# Nanobody contacts on a bacterial transketolase domain

## The sequences and the site

The target is a chain from bacterial transketolase, an enzyme of the pentose phosphate pathway, and may be one domain of it. The binder is a nanobody of 120 residues. Both are numbered sequentially along the chain shown, so binder numbers do not follow an antibody scheme.

Target sequence: MAKGAYILADASDGMPQVILMGSGSEISLCVDAYEQLKSEGIKARVVSMPSWDIFEHQDVAYRNKVLPPQVRARVAVEQASTFGWAQYVGPTGKVVGMKTFGASAPLKELLKKFGFTPDKVVEAAREAIARSK

Starting binder sequence: QVQLQESGGGLVQPGGSLRLSCAASGSISSMYNMGWYRQDPGKGRELVALIFDDGSLAYAGSVKGRFTISRDNAKNTVYLEMSSLKPEDTAVYYCNAIYDPYYEGEDQFWGQGTQVTVSS

Predicted starting complex, target first:
């Protein structure tokens, strides 16, 4: 049965300090940021969320497994609309979104031009961690 | 039930190359993503590479530039081309697949693993 969200990379002890979320092409940015955070000693988790609707209908045990309530530092990476991510990143989390869309350049070049880089995700992760405590 | 079968592992010297294959018993066109993970004894599985249905890719930092993931939908097979292999790449490599969330049925599948050993 489809679950709507999946842990793709995790802290080695299963206890991340920050959760990075995205879908499809945003996952590459999350993985790059995860690797950079890991090199700095910061434990992270990467969550793929292809369907919020399906995830919302999972039982509490599964939802808490993927998004543990005690992990309040959360960053969502979204290329289109940032609406709706707030329920998953919480008040101390961040959504890294594209401010402008519609240019005809290749996707990777668009992401760089509008500040969708692994460094921005890492910066948002550090800020979310600081704000969560 | 989709089954995933890895092959192509083996013993190789540092700096060498290997190609891993993951054959699926059914169509991979319904899968949201497929990928490779690896596991050392006593550790959890770590991400190596992902390929998504839209063609986007993700790589662990330790393998970026050395490993390439690709797929052949006609053969229902995903590949991991490994080059410039290092002793720290020694692990059991597992293929993973996650179905498109709008299809019913089992959502995640794992292969049984193939051993890669890079002797130092």
């Amino acid at each position: 049965m489809a679950k709507g969200a999946y842990i793709l990379a995790d802290a080695s002890d299963g206890m991340p300090q920050v959760i990075l979320m995205g879908s499809g092409s945003e996952i590459s940015l999350c993985v790059d940021a995860y690797e950079q955070l890991k090199s700095e000693g910061i434990k992270a988790r990467v969550v793929s969320m292809p369907s919020w609707d399906i995830f919302e209908h999972q039982d509490v045990a599964y939802r808490n497994k993927v998004l543990p309530p005690q992990v309040r530092a959360r960053v969502a990476v979204e290329q289109a609309s940032t609406f709706g991510w707030a329920q998953y990143v919480g008040p101390t989390g961040k959504v890294v979104g594209m401010k402008t869309f519609g240019a005809s350049a290749p996707l990777k070049e668009l992401l760089k031009k509008f500040g969708f880089t692994p460094d921005k995700v890492v910066e948002a992760a550090r800020e979310a961690i600081a704000r969560s405590k | 039930q989709v089954q995933l079968q890895e092959s192509g592992g083996g013993l190789v010297q540092p700096g060498g190359s290997l190609r891993l294959s993951c054959a699926a018993s059914g169509s991979i066109s319904s899968m949201y993503n497929m990928g490779w993970y690896r596991q050392d004894p006593g550790k959890g599985r770590e991400l190596v590479a992902l390929i998504f249905d839209d063609g986007s890719l993700a790589y662990a930092g330790s393998v970026k530039g050395r490993f390439t993931i690709s797929r052949d939908n006609a053969k229902n097979t995903v590949y991991l081309e490994m080059s410039s292999l290092k002793p720290e790449d020694t692990a059991v490599y597992y293929c993973n697949a996650i179905y498109d969330p709008y299809y019913e049925g089992e959502d995640q599948f794992w292969g049984q693993g193939t051993q890669v050993t890079v002797s130092s």

No binding was measured here; structures and effects alike are computed by a structure prediction model.

The modelled site on the target combines several surfaces. A helix offers S25, I27, S28, V31, D32 and E35, a mix of small polar, greasy and acidic side chains. Strand residues Y6 and L8 add a hydrophobic patch, with S48 nearby in the sequence of another strand. The loop residues P50 and S51 lead into a second helix with D53 and I54, and the flexible N-terminus contributes M1, A2 and K3.

In the starting design, CDR1 residue Y32 hydrogen-bonds to the backbone of the target's G24 and rests against P50. In CDR2, F52 sits against I27, S56 against S25, and A58 against S28 and V31. In CDR3, I98 meets Y6, P101 meets P50 and S51, Y102 meets I54, and D107 meets M1, A2 and Y6, while the backbone of G105 bonds to that of M1. The framework helps too: Y37 bonds to the backbone of L8, L47 packs against V31, and K64 forms a salt bridge with D32.

## Y32, Y102 and the CDR2 loop

The first candidate carries two mutations, Y32K and Y102I. Y32 supplies the bond to G24 and the contact with P50; Y102 supplies the contact with I54. Computed binding stays level, so the working design remains the starting one. K32 now only brushes the target's S23, and I102 makes light contact with A2 and I54. Meanwhile F52 gains contact with S25 and S28, and D54 gains a hydrogen bond to S25, which may offset the losses.

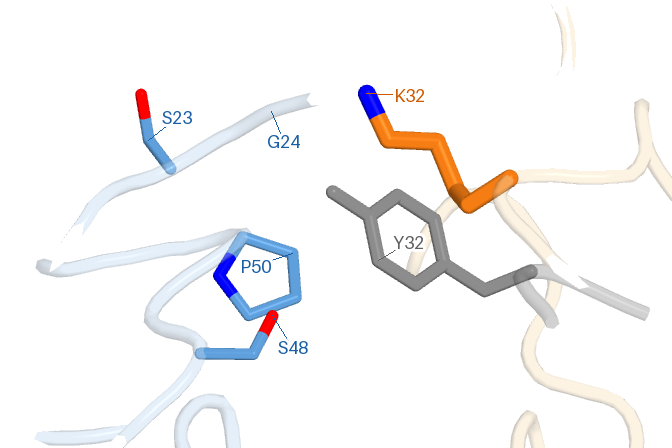
Close-up of Y32K near the target's S23, G24, S48 and P50, with the old side chain in gray, the new one in orange and the target's residues in blue. The close-ups each come from a single predicted structure, whose polar contacts are dashed; the text goes by what most predictions agree on, which may be fewer bonds.

The next candidate combines F52N, D54T, L57Q and Y102L. F52 packs against the target's I27 and Y102 against I54, while D54 and L57 make only slight contact with the helix around S25 and S28. This combination is expected to hurt binding badly, and the working design stands. The model finds no reliable placement for it, so there are no new contacts to read. One plausible factor is F52N, which puts a polar side chain where an aromatic one met I27, but the four mutations are not separated.

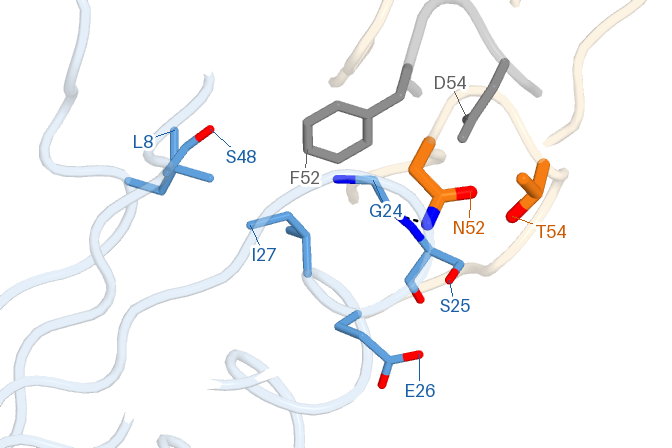
Close-up of F52N and D54T, with the target's L8, G24, S25, E26, I27 and S48.

## The hydrophobic stretch of CDR3

Here the mutations are L57Q, Y59K, I98W and P101W. I98 covers the target's Y6, and P101 sits against P50 and S51; in CDR2, L57 and Y59 lightly touch S28 and V31. The modelled interaction gets far weaker, and the candidate is dropped. Again its pose is not trustworthy. Tryptophan is much larger than isoleucine or proline, so crowding in CDR3 is a reasonable suspicion, though the CDR2 changes could contribute.

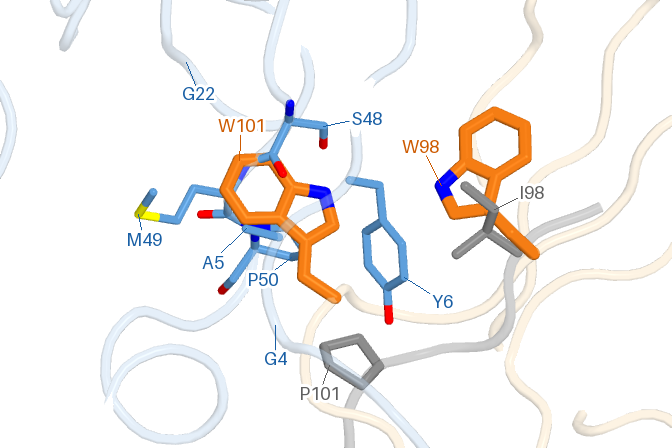
Close-up of P101W and I98W laid onto the earlier design's pose, with the target's G4, A5, Y6, G22, S48, M49 and P50.

Another candidate joins F52I, I98L, P101F and G105Y. The first three positions hold the contacts with the target's I27, with Y6, and with P50 and S51, while the backbone of G105 bonds to that of M1. Computed binding goes down steeply, leaving the working design in place. No dependable pose emerges. G105Y replaces the smallest residue with a bulky one beside the target's N-terminus, which may not fit, but the set cannot be divided into separate effects.

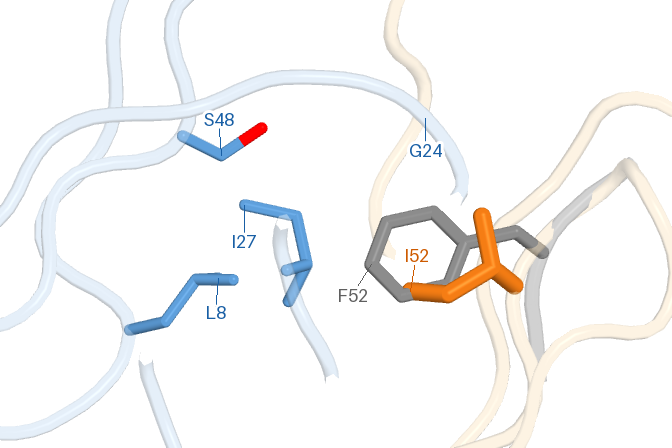
Close-up of F52I, with the target's L8, G24, I27 and S48.

## S56, CDR1 and the flanks of CDR3

The fifth candidate has S56N and Q108E. S56 packs against the target's S25, whereas Q108 has no lasting contact. The pair is expected to hurt binding, by a clear but not drastic margin, and the working design is kept. N56 is left with glancing contact to S25 and S28, and E108 only skims Y6. The looser hold on S25 is a likely contributor.

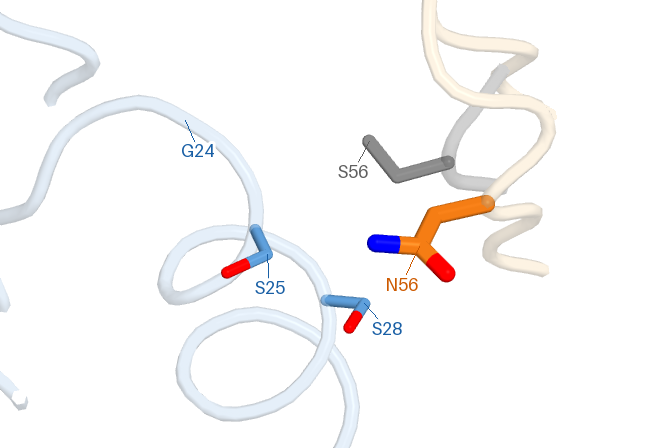
Close-up of S56N, with the target's G24, S25 and S28.

The following candidate makes four mutations: Y32R, Y59R, I98V and Y102V. Y32 bonds to the backbone of the target's G24 and leans on P50, Y59 grazes V31, I98 covers Y6, and Y102 packs against I54. Computed binding goes down, plainly though not severely, and the candidate is set aside. R32 keeps P50 and bonds to the backbone of S23 instead; R59 lightly touches V31 and E35. V98 loses Y6, perhaps because valine is smaller than isoleucine, and V102 has only weak contact with A2 and I54. F52 and D54 gain contacts with S25, while S56 loses its own.

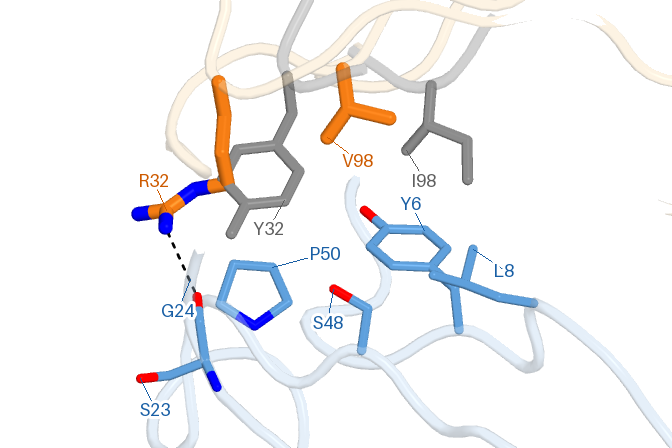
Close-up of Y32R and I98V, with the target's Y6, L8, S23, G24, S48 and P50.

## Position 98 and its neighbours

Next come Y32I, A58E, I98E and P101Y. These positions hold much of the interface: Y32 at the target's G24 and P50, A58 at S28 and V31, I98 at Y6, and P101 at P50 and S51. The modelled interaction gets much weaker, so the working design does not change. The pose is unreliable. A likely problem is charge, since A58E and I98E both place an acid where a nonpolar side chain had packed, but their shares cannot be told apart.

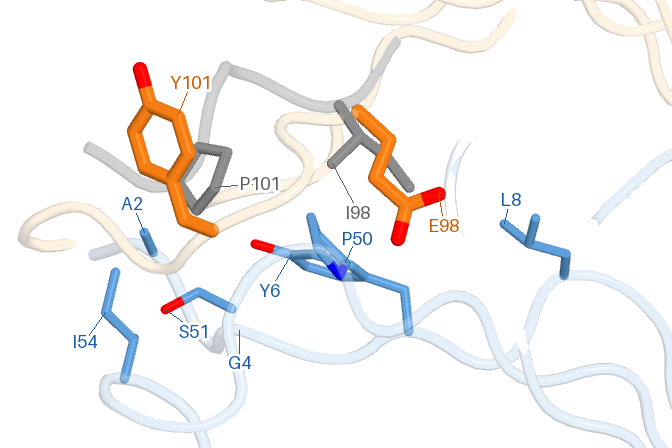
Close-up of P101Y and I98E laid onto the earlier design's pose, with the target's A2, G4, Y6, L8, P50, S51 and I54.

A smaller set follows, L57H with I98T. L57 has slight contact with the target's S28, and I98 packs against Y6. Even these two mutations are expected to hurt binding severely, and the starting design remains the working one. The model cannot place the candidate with confidence. Both changes swap a greasy side chain for a more polar one, which probably suits the area around Y6 poorly, although position 57 may share the blame.

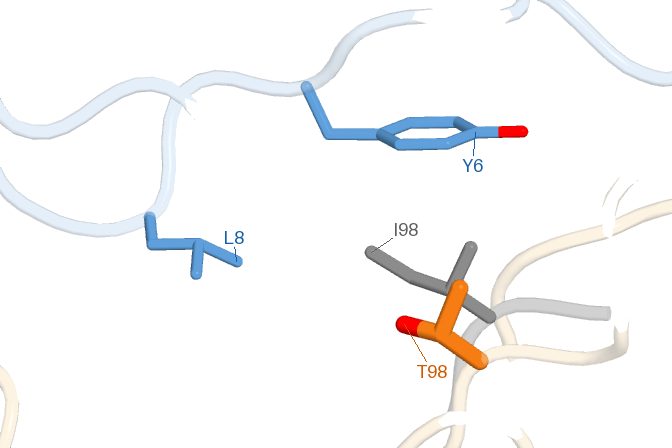
Close-up of I98T, with the target's Y6 and L8.

## CDR3 at the target's N-terminus

This candidate combines N33A, Y102N, D107S and Q108E. N33 and Q108 have no steady partner on the target; Y102 packs against I54, and D107 against M1, A2 and Y6. Computed binding is essentially unchanged, and the working design stays. S107 bonds to the backbone of M1 and keeps its packing on M1 and A2 but not Y6, while N102 only brushes I54. Elsewhere Y32 gains a bond to S48 and L50 gains contact with L8. These gains may balance the losses.

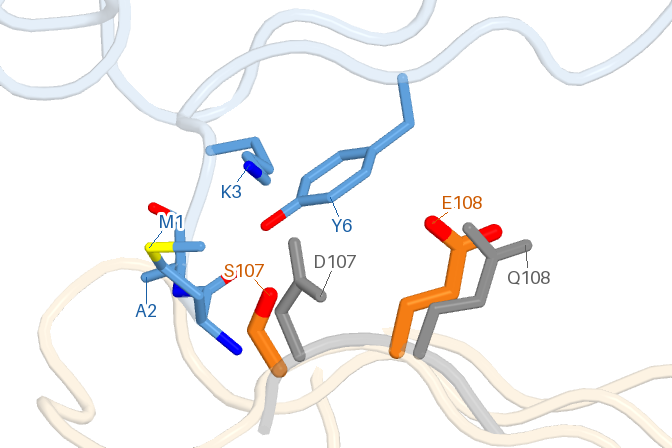
Close-up of D107S and Q108E, with the target's M1, A2, K3 and Y6.

The next set is Y32L, N33L, L57I and I98L. Y32 bonds to the backbone of the target's G24 and packs on P50, N33 touches nothing steadily, L57 grazes S28, and I98 covers Y6. Computed binding goes up, and this candidate becomes the working design. L32 keeps P50 without the hydrogen bond, L33 lightly meets L8, I57 still grazes S28, and L98 still covers Y6. F52 reaches S25 and S28 as well, and D54 bonds to S25, but S56 loses its packing on S25 and K64 its salt bridge with D32. More nonpolar contact near L8 may help, though the mutations are not tested singly.

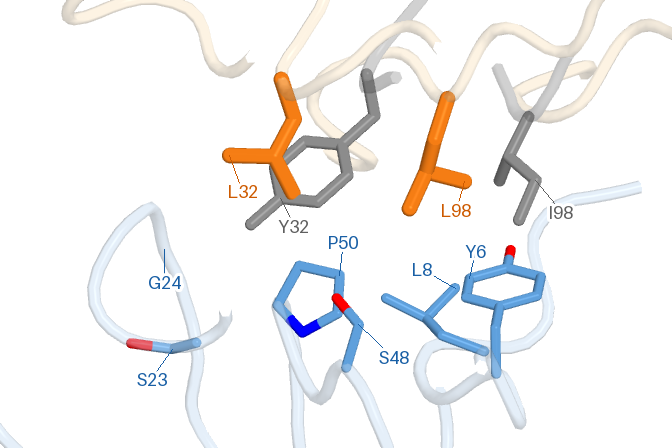
Close-up of Y32L and I98L, with the target's Y6, L8, S23, G24, S48 and P50.

On this new background come S56N, Y99R, D107S and Q108E. S56 now only grazes the target's S25 and S28, and Y99 has no steady contact. D107 packs against A2 and bonds to Y6, and Q108 packs against Y6. The modelled interaction gets stronger, and all four mutations are carried forward. N56 packs against S25, which its larger side chain may favor. S107 keeps A2 but not the bond to Y6, E108 stays on Y6, and R99 still touches nothing. The contacts account for only part of the gain.

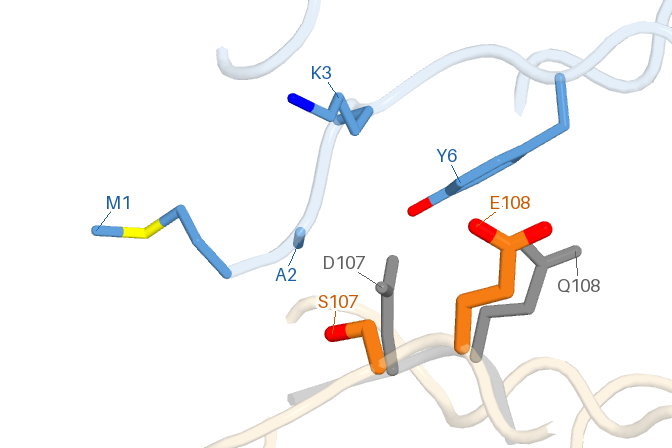
Close-up of D107S and Q108E, with the target's M1, A2, K3 and Y6.

## The residues facing Y6 and P50

Two glycines are introduced together, I57G and L98G. I57 makes faint contact with the target's S28, while L98 packs against Y6. Computed binding falls drastically, and the candidate is rejected. There is no trustworthy pose. Glycine has no side chain to cover Y6, a probable cause, though I57G may add to the damage.

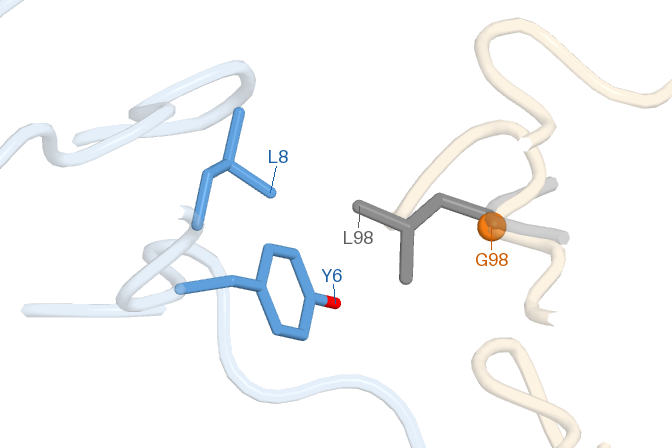
Close-up of L98G, with the target's Y6 and L8.

Another pair, L32Y and I57L, returns both positions to their starting residues. L32 packs against the target's P50, and I57 grazes S28. The change is expected to help, and the pair joins the working design. Y32 keeps P50 and now bonds to S48, while L57 makes the same light contact as I57. L33 also packs more fully on L8, and S107 bonds to the backbone of M1 and A2, although E106 loses a bond to the backbone of M1. A tyrosine's mix of aromatic ring and polar hydroxyl plausibly suits a site with both P50 and S48.

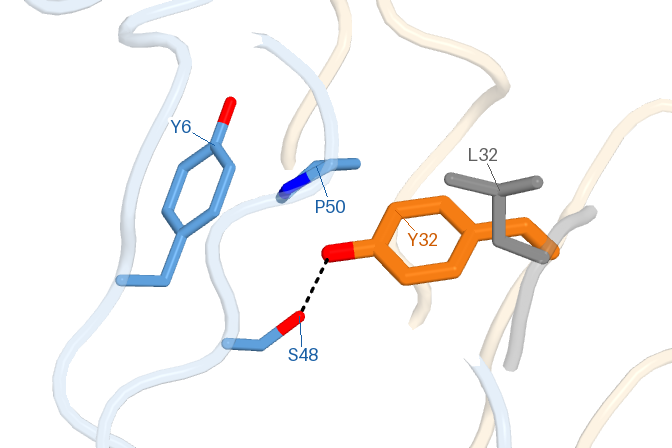
Close-up of L32Y, with the target's Y6, S48 and P50.

The next candidate carries Y32P, L33Y, L50N and Y59F. Y32 bonds to the target's S48 and packs on P50, L33 packs on L8, L50 lightly touches L8 and V31, and Y59 lightly touches V31 and E35. The modelled interaction gets drastically weaker, and the working design holds. No firm pose is available. Y32P gives up the aromatic ring and hydroxyl at once, a likely cost, but three other mutations accompany it.

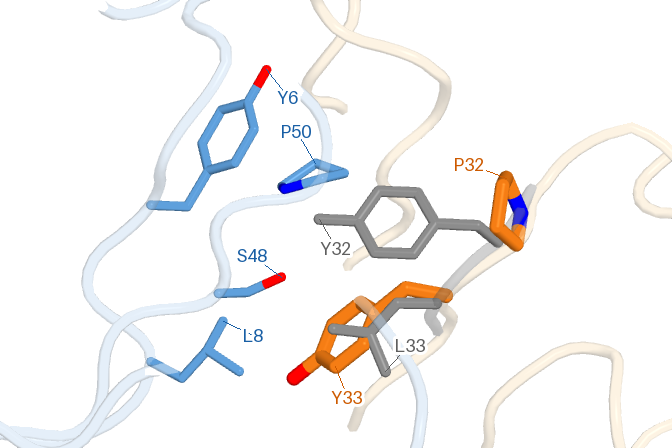
Close-up of Y32P and L33Y laid onto the earlier design's pose, with the target's Y6, L8, S48 and P50.

L33M, D54W, Y59H and G105S come next. L33 packs on the target's L8, D54 bonds to S25, Y59 brushes V31 and E35, and G105 brushes M1 and A2. The set is expected to hurt binding heavily, and none of it is kept. Its placement cannot be trusted either. D54W trades a small acid for a large aromatic that cannot replace its charge, which may matter beside S25, but no single mutation can be held responsible.

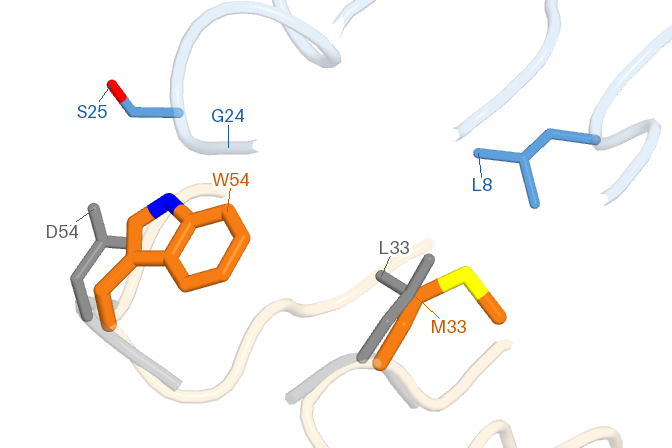
Close-up of D54W and L33M, with the target's L8, G24 and S25.

## The outer contacts of CDR2 and CDR3

This candidate holds Y59L, L98H, P101R and S107L. Y59 lightly touches the target's V31 and E35, L98 covers Y6, and P101 packs on P50 and S51. S107 bonds to Y6 and to the backbone of M1 and A2, and packs on A2. Computed binding drops by a large margin, leaving the working design as it is. H98 still meets Y6, L59 touches only E35, R101 keeps S51 but not P50, and L107 keeps only its packing on A2. F52 gains S28, but N56 loses its packing on S25 and Y102 its contacts with S51. A nonpolar leucine cannot make S107's hydrogen bonds, which may explain part of the drop.

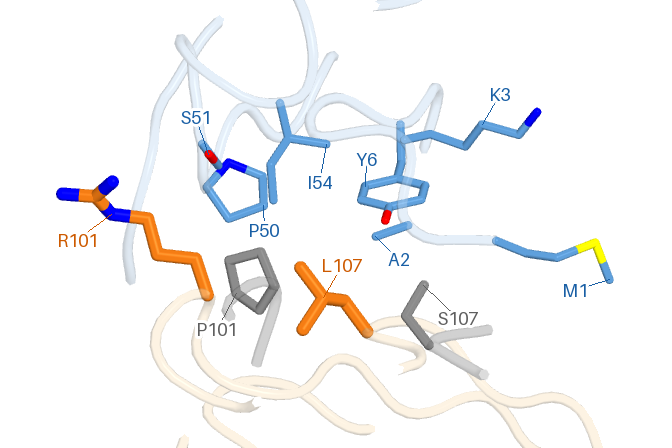
Close-up of S107L and P101R, with the target's M1, A2, K3, Y6, P50, S51 and I54.

Y32Q, F52H, A58G and Y59L form the remaining set. Y32 bonds to the target's S48 and packs on P50, F52 packs on S25 and I27, A58 packs on S28 and V31, and Y59 grazes V31 and E35. The modelled interaction becomes much weaker, and the working design is retained. Q32 only skims P50, H52 meets G24 and S25 but not I27, G58 is reduced to faint contact with S28 and V31, and L59 touches what Y59 did. N56 also loses its bond to the backbone of S25. The shared theme is probably lost nonpolar packing, spread over several positions.

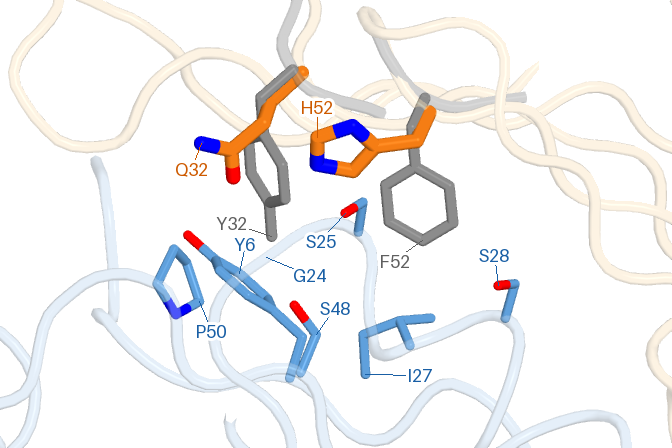
Close-up of F52H and Y32Q, with the target's Y6, G24, S25, I27, S28, S48 and P50.

## The final design

The best design is the one reached with L32Y and I57L. It differs from the start by N33L, S56N, I98L, Y99R, D107S and Q108E, and its computed binding is far better than the starting design's.

Final binder sequence: QVQLQESGGGLVQPGGSLRLSCAASGSISSMYLMGWYRQDPGKGRELVALIFDDGNLAYAGSVKGRFTISRDNAKNTVYLEMSSLKPEDTAVYYCNALRDPYYEGESEFWGQGTQVTVSS

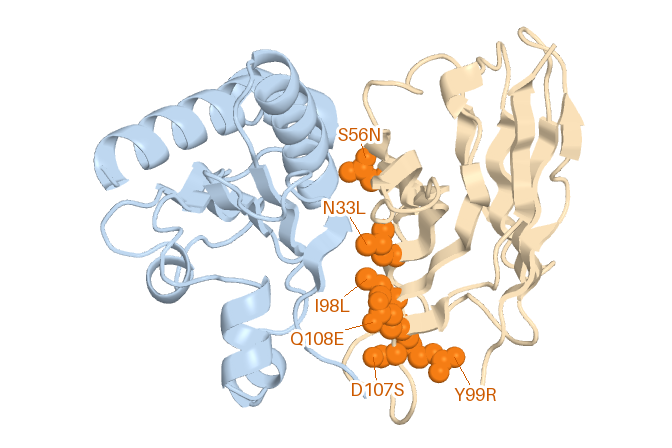
The whole final complex, with the target in pale blue, the binder in pale orange and the side chains that differ from the start as orange spheres.

## What this target wants from a binder

The predictions favor a nonpolar core with polar contacts around it. At position 98, a mid-sized aliphatic side chain suits the target's Y6: I and L both appear in working designs, while sets with W, V, T, E, G or H all fare worse. L98 also occurs in one failed set, so it does not guarantee success. L33 adds cover for L8. F52 at I27 and S25, A58 at S28 and V31, and P101 at P50 and S51 are best left alone, since every set that changes them scores far worse, though none is tested singly.

Position 32 favors Y, which packs on P50 and can bond to S48. K and L are tolerated in some sets, so this is a preference rather than a rule. Around the rim, small or polar residues look useful: D54 and N56 at S25, S107 at M1, A2 and Y6, and E108 against Y6. N56 depends on context, as S56N accompanies a loss on the starting background and a gain later. Y102 reaches S51, D53 and I54 in the final model, yet some replacements cost little overall.

The framework contacts of Y37 with L8, L47 with V31 and K64 with D32 are never mutated, so keeping them is merely prudent. What the predictions advise against is charge or lost bulk facing Y6, large residues in place of P101 or G105, and polar replacements for F52. Because most mutations come in groups, these lessons are strongest as guides to which single changes deserve testing next.